Scientist: The target is the bacterial flagellar protein FliJ: MQQKVFTLERVLHFRRETEKLRKLDFVTAKQEYELAEDRLRREEEAMERLNLEFMTKQIEGISALELQLYSDFFQKKSQDILCQREEVTTLDQTMVEKQDDLIAAATDKKMMEELKKKKIKAHEKVVAEKEQGFLDEIALRTKGLE

The starting design is a 70-residue minibinder: SLTEEQKKEVKEIIKQAKKLIKKAKKAGDKLLRWKAQFRLTRAQGLLNGNIESQYPKFVKAAEKLFKEAQ

Predicted structure:
């Protein structure tokens, strides 16, 4: 009995530490995802401004040098947005994987907590049954003396 | 300046770019919308006389975009 309780506590401690590590992994992945999404959003806003600025320059008159600069900026920013979209997708996938790992660790911990609860409840029942039996025996002895 | 035939080609490209912008907005494809808008803006500049010497390069770029978007 003492050996089984000690082993259960060791497993439960391990499961709690595992859950803590998976939670940290998830929070870290979530922060990286959010930073990348913010960068992408800012780049997309910059592309909107670039399109509007180019429209204005075309109306006012644009030099061949200016046209080449706008074309180069547009091409570079388009490629950057494509790369950043891939990065966001990858980080989202990593975040989901870490969330799944956390859920698995939390489930494993909960199963051991429920097992511990069942063992405590079973022991309490045995103690209560022994106490009731003792009280019943005392009552029979008292009745028999009178 | 652009010939009448060249102006007709640019006007057709404007029509196609506007159609592509509408399609891209419906699909939520921001990158395609920006690419089509850039061509539309450049085409309008060509009709207004801006850097007409680059007309052949522009037509190639626009046709490539429209082909890729099909």
């Amino acid at each position: 009995m003492q050996q089984k309780v000690f082993t259960l506590e060791r497993v439960l401690h391990f499961r709690r530490e595992t859950e803590k590590l998976r939670k940290l992994d998830f929070v870290t992945a979530k922060q990286e995802y959010e930073l990348a999404e913010d960068r992408l959003r800012r780049e997309e806003e910059a592309m909107e401004r670039l399109n509007l600025e180019f429209m204005t320059k075309q109306i006012e008159g644009i030099s061949a040098l200016e046209l080449q600069l706008y074309s180069d900026f547009f091409q570079k920013k388009s490629q950057d947005i494509l790369c950043q979209r891939e990065e966001v997708t990858t980080l989202d996938q990593t975040m989901v994987e870490k969330q799944d790992d956390l859920i698995a660790a939390a489930t494993d911990k909960k199963m051991m907590e429920e097992l511990k609860k069942k063992k405590i409840k079973a022991h309490e029942k045995v103690v209560a049954e022994k106490e009731q039996g003792f009280l019943d025996e005392i009552a029979l002895r008292t009745k028999g003396l009178e | 300046s652009l010939t009448e035939e060249q102006k007709k080609e640019v006007k057709e490209i404007i029509k196609q770019a506007k159609k592509l912008i509408k399609k891209a907005k419906k699909a939520g494809d921001k990158l395609l919308r920006w690419k089509a808008q850039f061509r539309l803006t450049r085409a309008q500049g060509l009709l207004n006389g801006n850097i007409e010497s680059q007309y052949p390069k522009f037509v190639k770029a626009a046709e490539k975009l429209f082909k890729e978007a099909q």

How does it sit?

Colleague: Mainly on its second helix. The binder's Trp34 lies against target Glu44, Met47, Glu48 and Ile81, and its Phe38 against Phe54, Tyr70, Ser71 and Phe74. Binder Lys30 and Arg33 form salt bridges with target Glu44 and Glu48, respectively, and the loop after the helix reaches target Gln58 and Ile62. All structures and outcomes here are computed rather than measured.

Scientist: Would you expect Leu31→Arg + Thr41→Val to help this binder engage the target?

Colleague: No, it should hinder engagement severely. Leu31 rests on target Ser78 and Leu82, and Thr41 on Phe54, Met55 and Gln58, but the mutant has no reliable placement. A charge beside Leu82 or the loss of threonine's hydroxyl could be responsible.

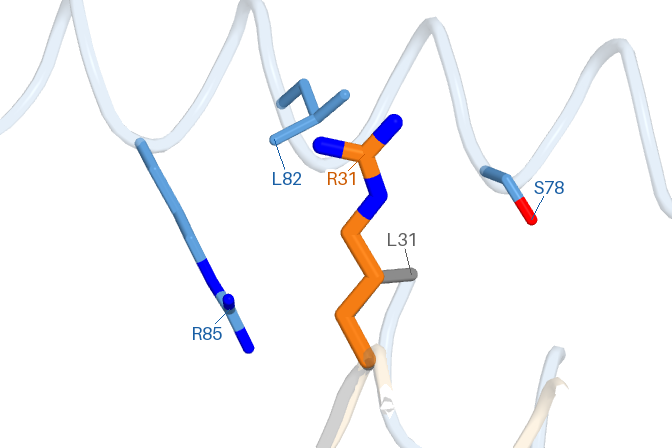
Leu31→Arg overlaid on the earlier pose near Ser78, Leu82 and Arg85, with the old side chain gray, the new orange and target residues blue. Throughout, dashed lines are the polar contacts of just the one model drawn; the discussion ignores those that don't recur across predictions.

Scientist: How would you describe the impact of Trp34→Tyr + Phe38→Glu on binding?

Colleague: Strongly negative, most likely. Trp34 both packs broadly and hydrogen-bonds to target Glu48, while Phe38 sits among aromatic rings. Shrinking one and charging the other plausibly undermines both sites, and no convincing complex emerges.

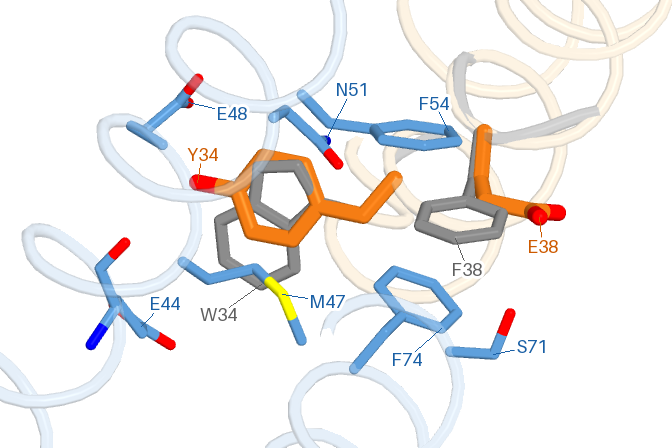
Trp34→Tyr + Phe38→Glu overlaid on the earlier pose, near target Met47, Glu48, Phe54 and Phe74.

Scientist: Is Lys30→Leu + Phe38→Met expected to increase affinity?

Colleague: No; a large decrease is expected, with the pose left uncertain. Leucine cannot make Lys30's salt bridge to target Glu44, and methionine lacks Phe38's flat ring. Either could matter.

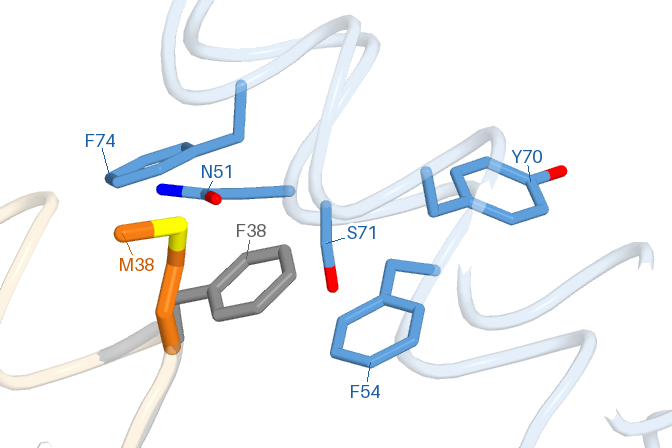
Phe38→Met overlaid on the earlier pose, by target Phe54, Tyr70 and Phe74.

Scientist: Consider Asn50→Leu. Does it raise, lower or preserve binding?

Colleague: It is predicted to lower it sharply. In the binder's loop, Asn50 hydrogen-bonds to the backbone of target Gln58, which leucine's side chain cannot do. This substitution alone leaves the docking unresolved, suggesting that the amide anchors the loop.

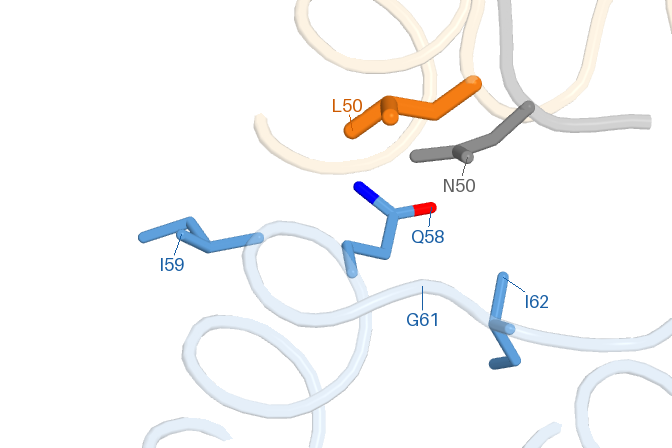
Asn50→Leu beside target Gln58, Ile59, Gly61 and Ile62.

Scientist: Should Phe38→Gly + Arg39→Lys be avoided?

Colleague: Yes, predicted binding drops steeply, and the binder finds no definite position. Arg39 only grazes target Phe74, and lysine keeps its charge. I suspect the glycine, which removes Phe38's ring and tends to destabilize helices.

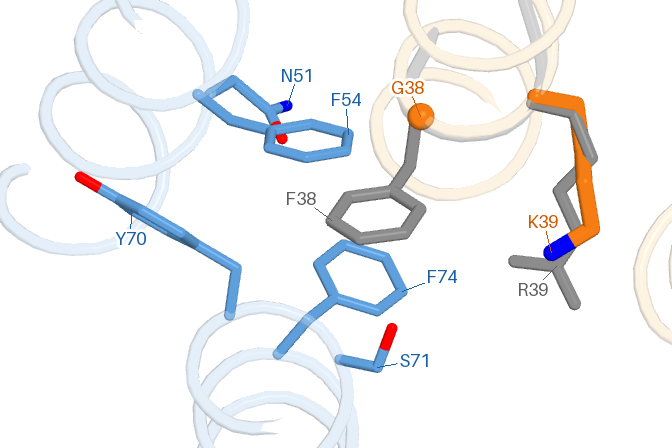
Phe38→Gly + Arg39→Lys overlaid on the earlier pose, near target Phe54, Tyr70 and Phe74.

Scientist: Would you expect Trp34→Asp + Gln54→Tyr to help engagement?

Colleague: No, it should hurt badly; no trustworthy arrangement appears. Aspartate would replace Trp34's broad ring with a negative charge near target Glu44 and Glu48, inviting repulsion. The binder's Gln54 just brushes target Ala64 and Leu67, so it seems the less likely cause.

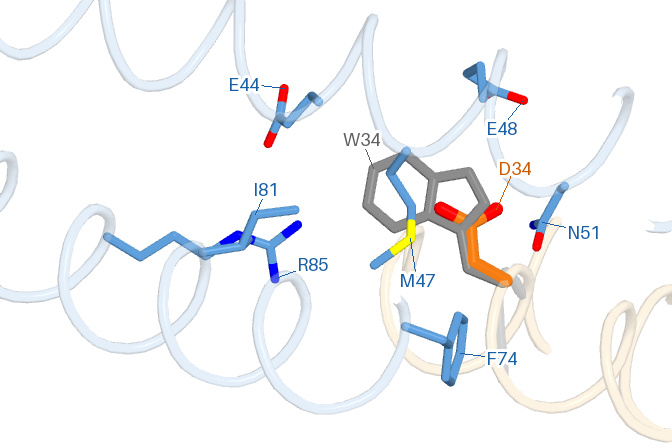
Trp34→Asp overlaid on the earlier pose, by target Glu44, Met47, Glu48 and Ile81.

Scientist: How would you describe the impact of Phe38→Ile + Lys57→Ala?

Colleague: Very negative, most likely, with no dependable pose. Lys57, on the binder's third helix, hardly meets target Gln68. Isoleucine is hydrophobic, but its short, branched shape may not span the surface Phe38 covers.

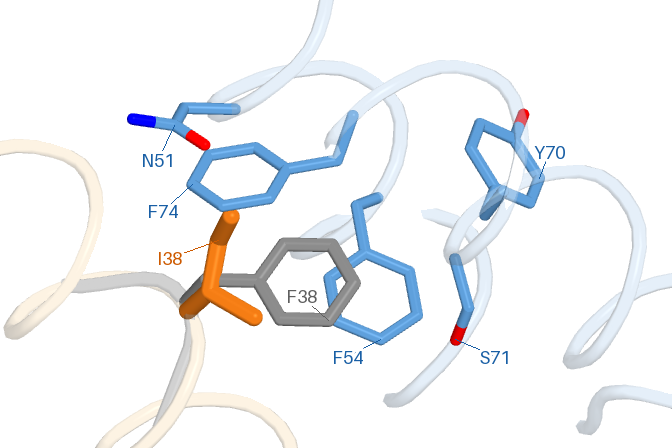
Phe38→Ile overlaid on the earlier pose, by target Phe54, Tyr70 and Phe74.

Scientist: Is Phe38→Tyr + Ile51→Met expected to increase affinity?

Colleague: No; a steep decrease is expected, and the placement is doubtful. Tyrosine keeps the ring but adds a hydroxyl that may be hard to accommodate. Methionine also reshapes the loop's contact with target Ile62, Ser63, Ala64 and Leu67, so the blame is unclear.

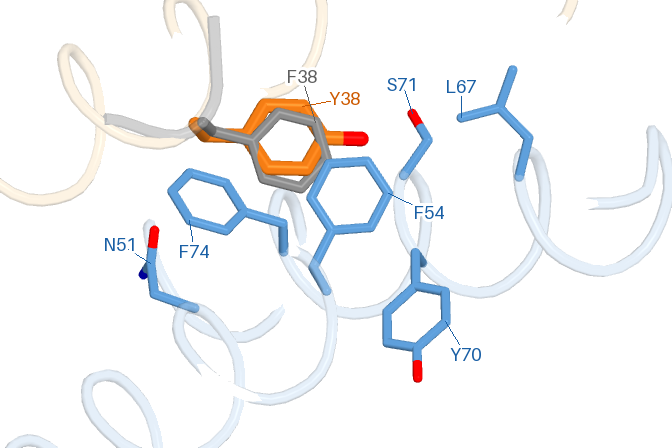
Phe38→Tyr among target Phe54, Leu67, Tyr70 and Phe74.

Scientist: Consider Thr41→Asn. Does it raise, lower or preserve binding?

Colleague: It lowers predicted binding greatly, leaving no settled complex. Thr41 nestles against target Phe54, Met55 and Gln58, and asparagine may be too polar or poorly shaped there. The earlier valine mutant also fares badly, though with a second substitution.

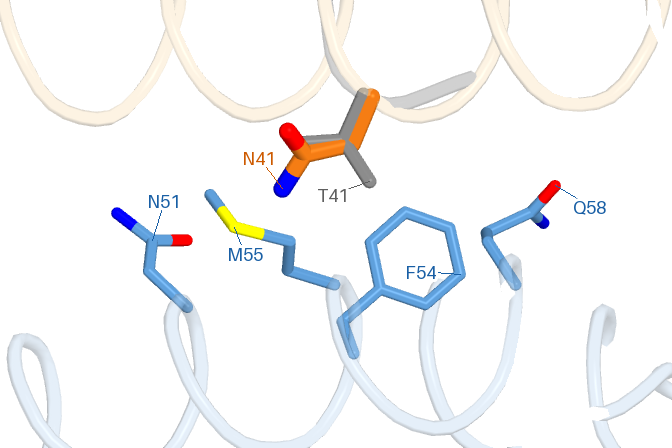
Thr41→Asn overlaid on the earlier pose, by target Phe54, Met55 and Gln58.

Scientist: Should Phe38→Tyr + Gln54→Ile be avoided?

Colleague: Yes, modelled binding falls a long way, again without a credible pose. Binder Gln54 has only marginal contacts. Both Tyr38 mutants fare poorly, which points toward the hydroxyl without isolating it.

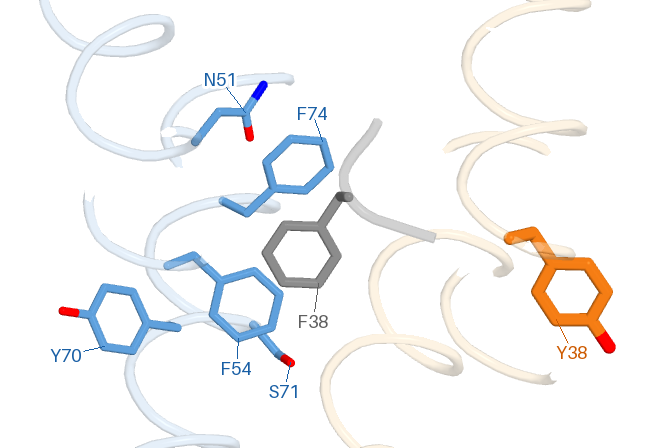
Phe38→Tyr overlaid on the earlier pose, by target Phe54, Ser71 and Phe74.

Scientist: Would you expect Leu31→Phe to help engagement?

Colleague: No, it should hinder it greatly, and the binder's position becomes uncertain. Phenylalanine is hydrophobic too, so shape is the likelier problem: a rigid ring may not fit where Leu31 meets target Ser78 and Leu82.

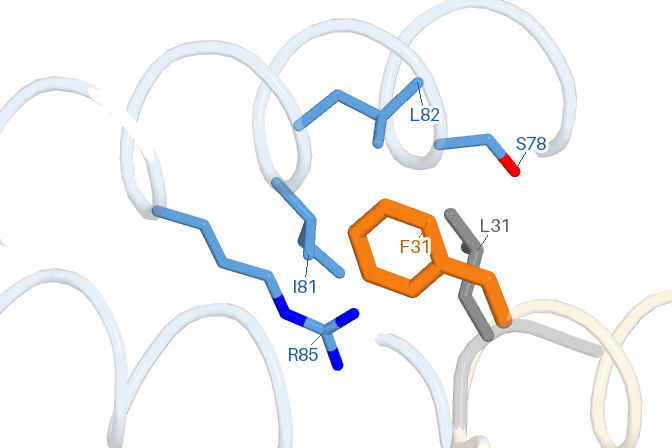
Leu31→Phe overlaid on the earlier pose, by target Ser78, Ile81 and Leu82.

Scientist: How would you describe the impact of Trp34→Phe + Gln37→Met?

Colleague: Heavily negative, most likely, with no clear docking. Gln37 only skims target Asn51 and Met55. Phenylalanine is smaller than Trp34 and has no ring NH to donate to target Glu48, so being aromatic may not suffice.

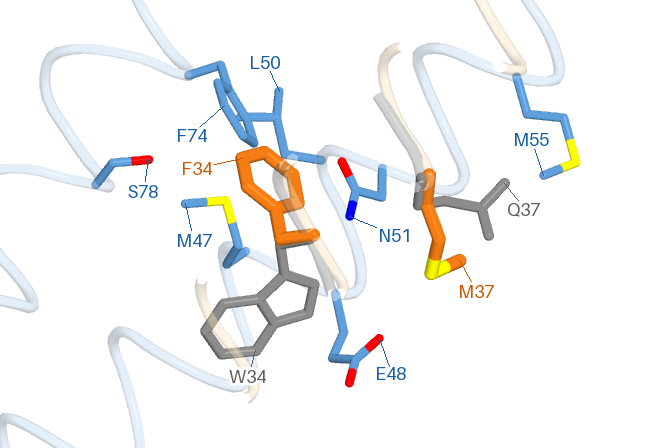
Trp34→Phe + Gln37→Met overlaid on the earlier pose, near target Met47, Glu48, Asn51 and Met55.

Scientist: Is Leu31→Met + Ser53→Ile expected to increase affinity?

Colleague: Yes, an increase is expected, and this becomes the running best. Met31 keeps target Ser78 and Leu82 and adds Ile81, perhaps because its flexible chain follows the surface. Ser53 has no lasting contact, whereas Ile53 rests on target Leu67. Elsewhere, binder Gln37 gains Met55, Arg42 gains Phe54 and Asn50 gains Gly61, while Ile51 loses Ala64. Added hydrophobic packing plausibly helps, but neither substitution can be credited alone.

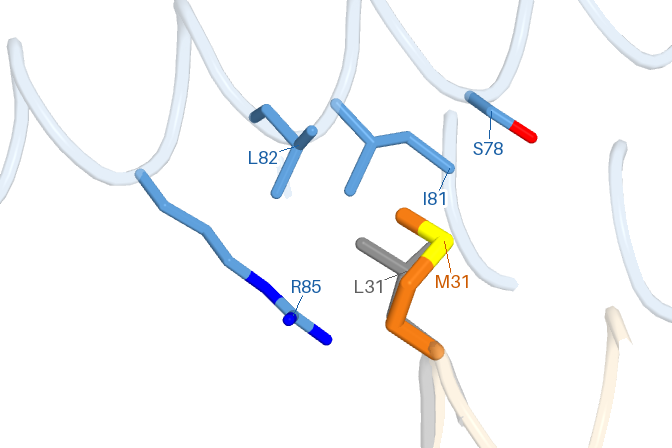
Leu31→Met against target Ser78, Ile81 and Leu82.

Scientist: Consider Trp34→Met + Ile51→Trp on that background. Does it raise, lower or preserve binding?

Colleague: The prediction lowers it drastically and offers no firm pose. In the running best, Trp34 also touches target Phe74, and methionine probably cannot cover so much surface. Tryptophan may meanwhile crowd the spot where binder Ile51 meets target Phe54, Gln58, Ile62 and Leu67.

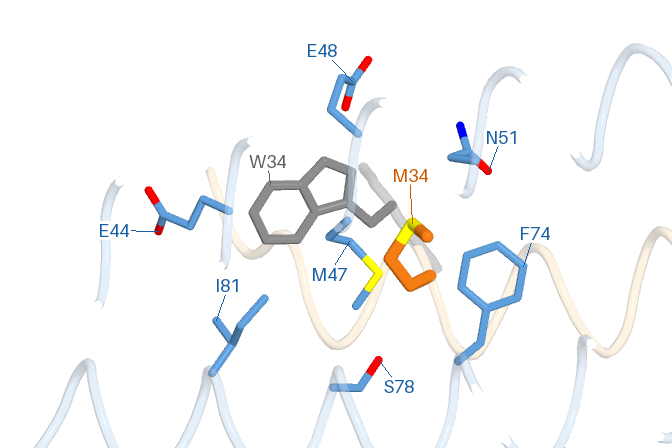
Trp34→Met near target Glu44, Met47, Glu48 and Phe74.

Scientist: Should Lys30→Arg + Arg33→Lys be avoided?

Colleague: Not necessarily; it is predicted to be neutral, so the running best stands. Arg30 keeps the salt bridge to target Glu44 and adds one to Glu48, which Lys33 still pairs with. Binder Gln37 loses Met55 and Ile51 loses Leu67. Positive charge seems to matter more here than which residue supplies it.

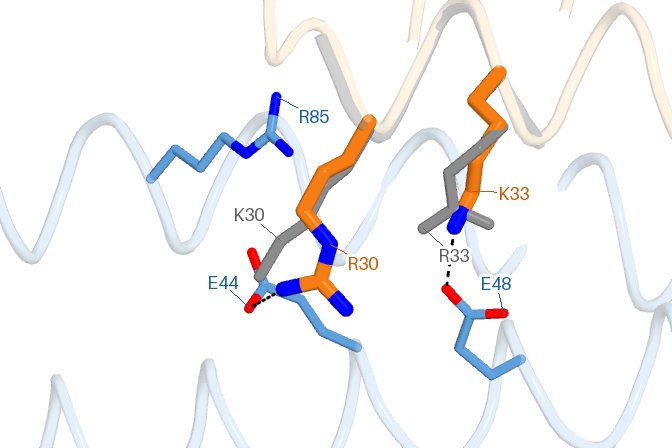
Lys30→Arg + Arg33→Lys with target Glu44, Glu48 and Arg85.

Scientist: Would you expect Arg42→Ile to help engagement?

Colleague: Yes, it should help, and it is carried forward as the running best. Ile42 touches target Phe54 and Leu67 just as Arg42 does, while binder Ile51 loses both. The contacts alone don't explain the gain, but an uncharged, hydrophobic side chain probably suits that nonpolar patch better.

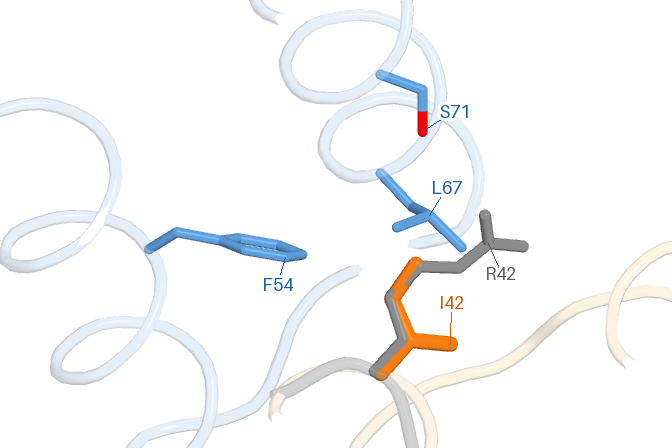
Arg42→Ile beside target Phe54, Leu67 and Ser71.

Scientist: How would you describe the impact of Lys30→Ile?

Colleague: Strongly negative, most likely. Ile30 still touches target Glu44, but the salt bridge is gone, and binder Asn50 loses target Gly61. Together with the leucine and arginine mutants, this suggests position 30 needs a positive charge.

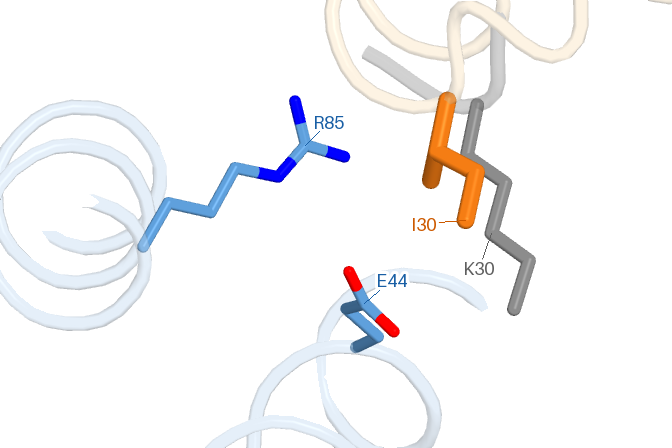
Lys30→Ile near target Glu44 and Arg85.

Scientist: Is Gln54→Asn expected to increase affinity?

Colleague: No; essentially no change is expected, and it isn't kept. Neither amide holds a steady target contact from this loop position. Binder Gly45 gains a backbone hydrogen bond to target Gln58, with no evident benefit.

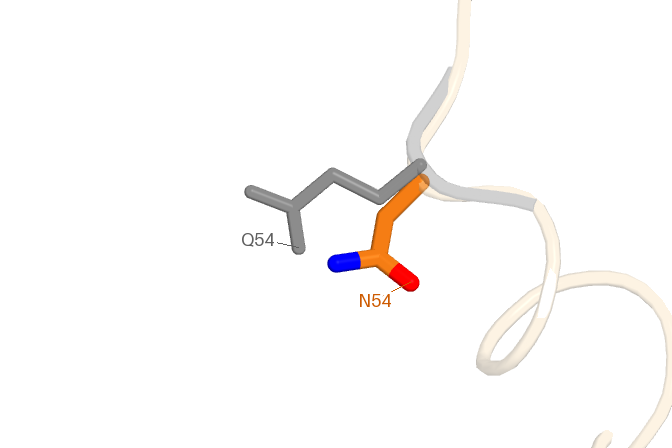
Gln54→Asn, with no target residue close enough to draw.

Scientist: Consider Gln16→Lys + Ala17→Leu. Does it raise, lower or preserve binding?

Colleague: It roughly preserves predicted binding, so the running best stays. Both positions, on the binder's first helix, remain clear of the target, which probably explains the tolerance. Binder Asn48 and Asn50 gain hydrogen bonds to target Gln58 and the Ile59 backbone, respectively, while Gln37 loses Met55.

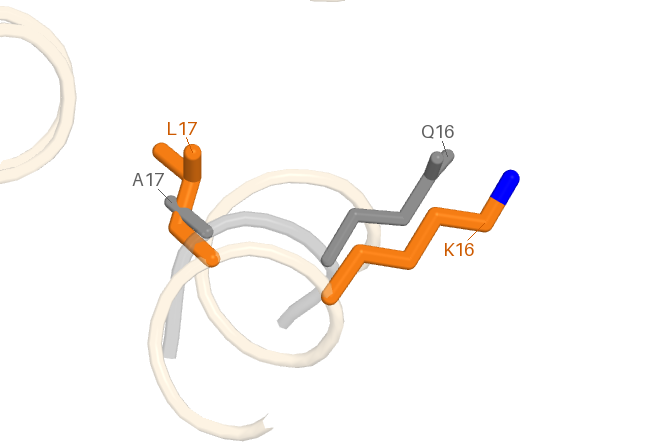
Gln16→Lys + Ala17→Leu, with no target residue near enough to show.

Scientist: Which design comes out best overall?

Colleague: The one carrying Leu31→Met + Arg42→Ile + Ser53→Ile. It is predicted to bind far better than the start, with a confidently modelled interface.

Its sequence is: SLTEEQKKEVKEIIKQAKKLIKKAKKAGDKMLRWKAQFRLTIAQGLLNGNIEIQYPKFVKAAEKLFKEAQ

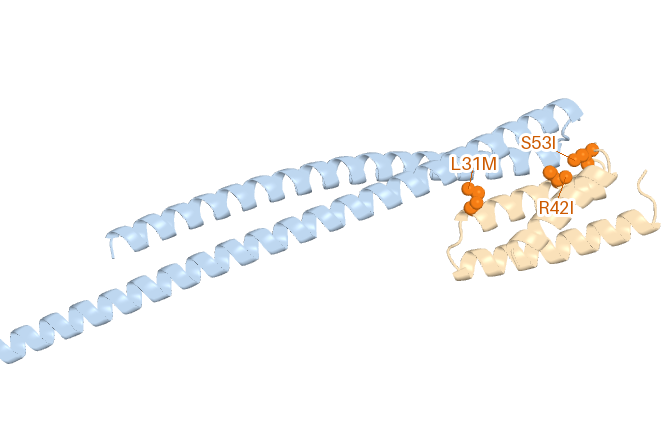
The final complex, with the target pale blue, the binder pale orange and the side chains that differ from the start as orange spheres.

Scientist: So what does this target want from a binder?

Colleague: The predictions favor a largely hydrophobic helix face with polar anchors at its ends. At the center, keep binder Trp34 for its broad packing and hydrogen bond to target Glu48, and Phe38 for the aromatic patch of Phe54, Tyr70 and Phe74. Every mutant replacing either fares much worse, though always alongside another substitution.

Around them, the predictions favor a flexible hydrophobic residue like methionine at binder position 31, threonine at 41, and isoleucine at 42 and 53, facing target Leu67. Positions 30 and 33 suit lysine or arginine, opposite target Glu44 and Glu48. In the loop, keep Asn50 for the target's Gln58 backbone and, more tentatively, Ile51 against target Ile62.

The clearest things to avoid, each predicted to be costly on its own, are phenylalanine at 31, asparagine at 41, leucine at 50 and isoleucine at 30. Hydrophobic side chains appear to help only where they fit and leave the polar anchors intact.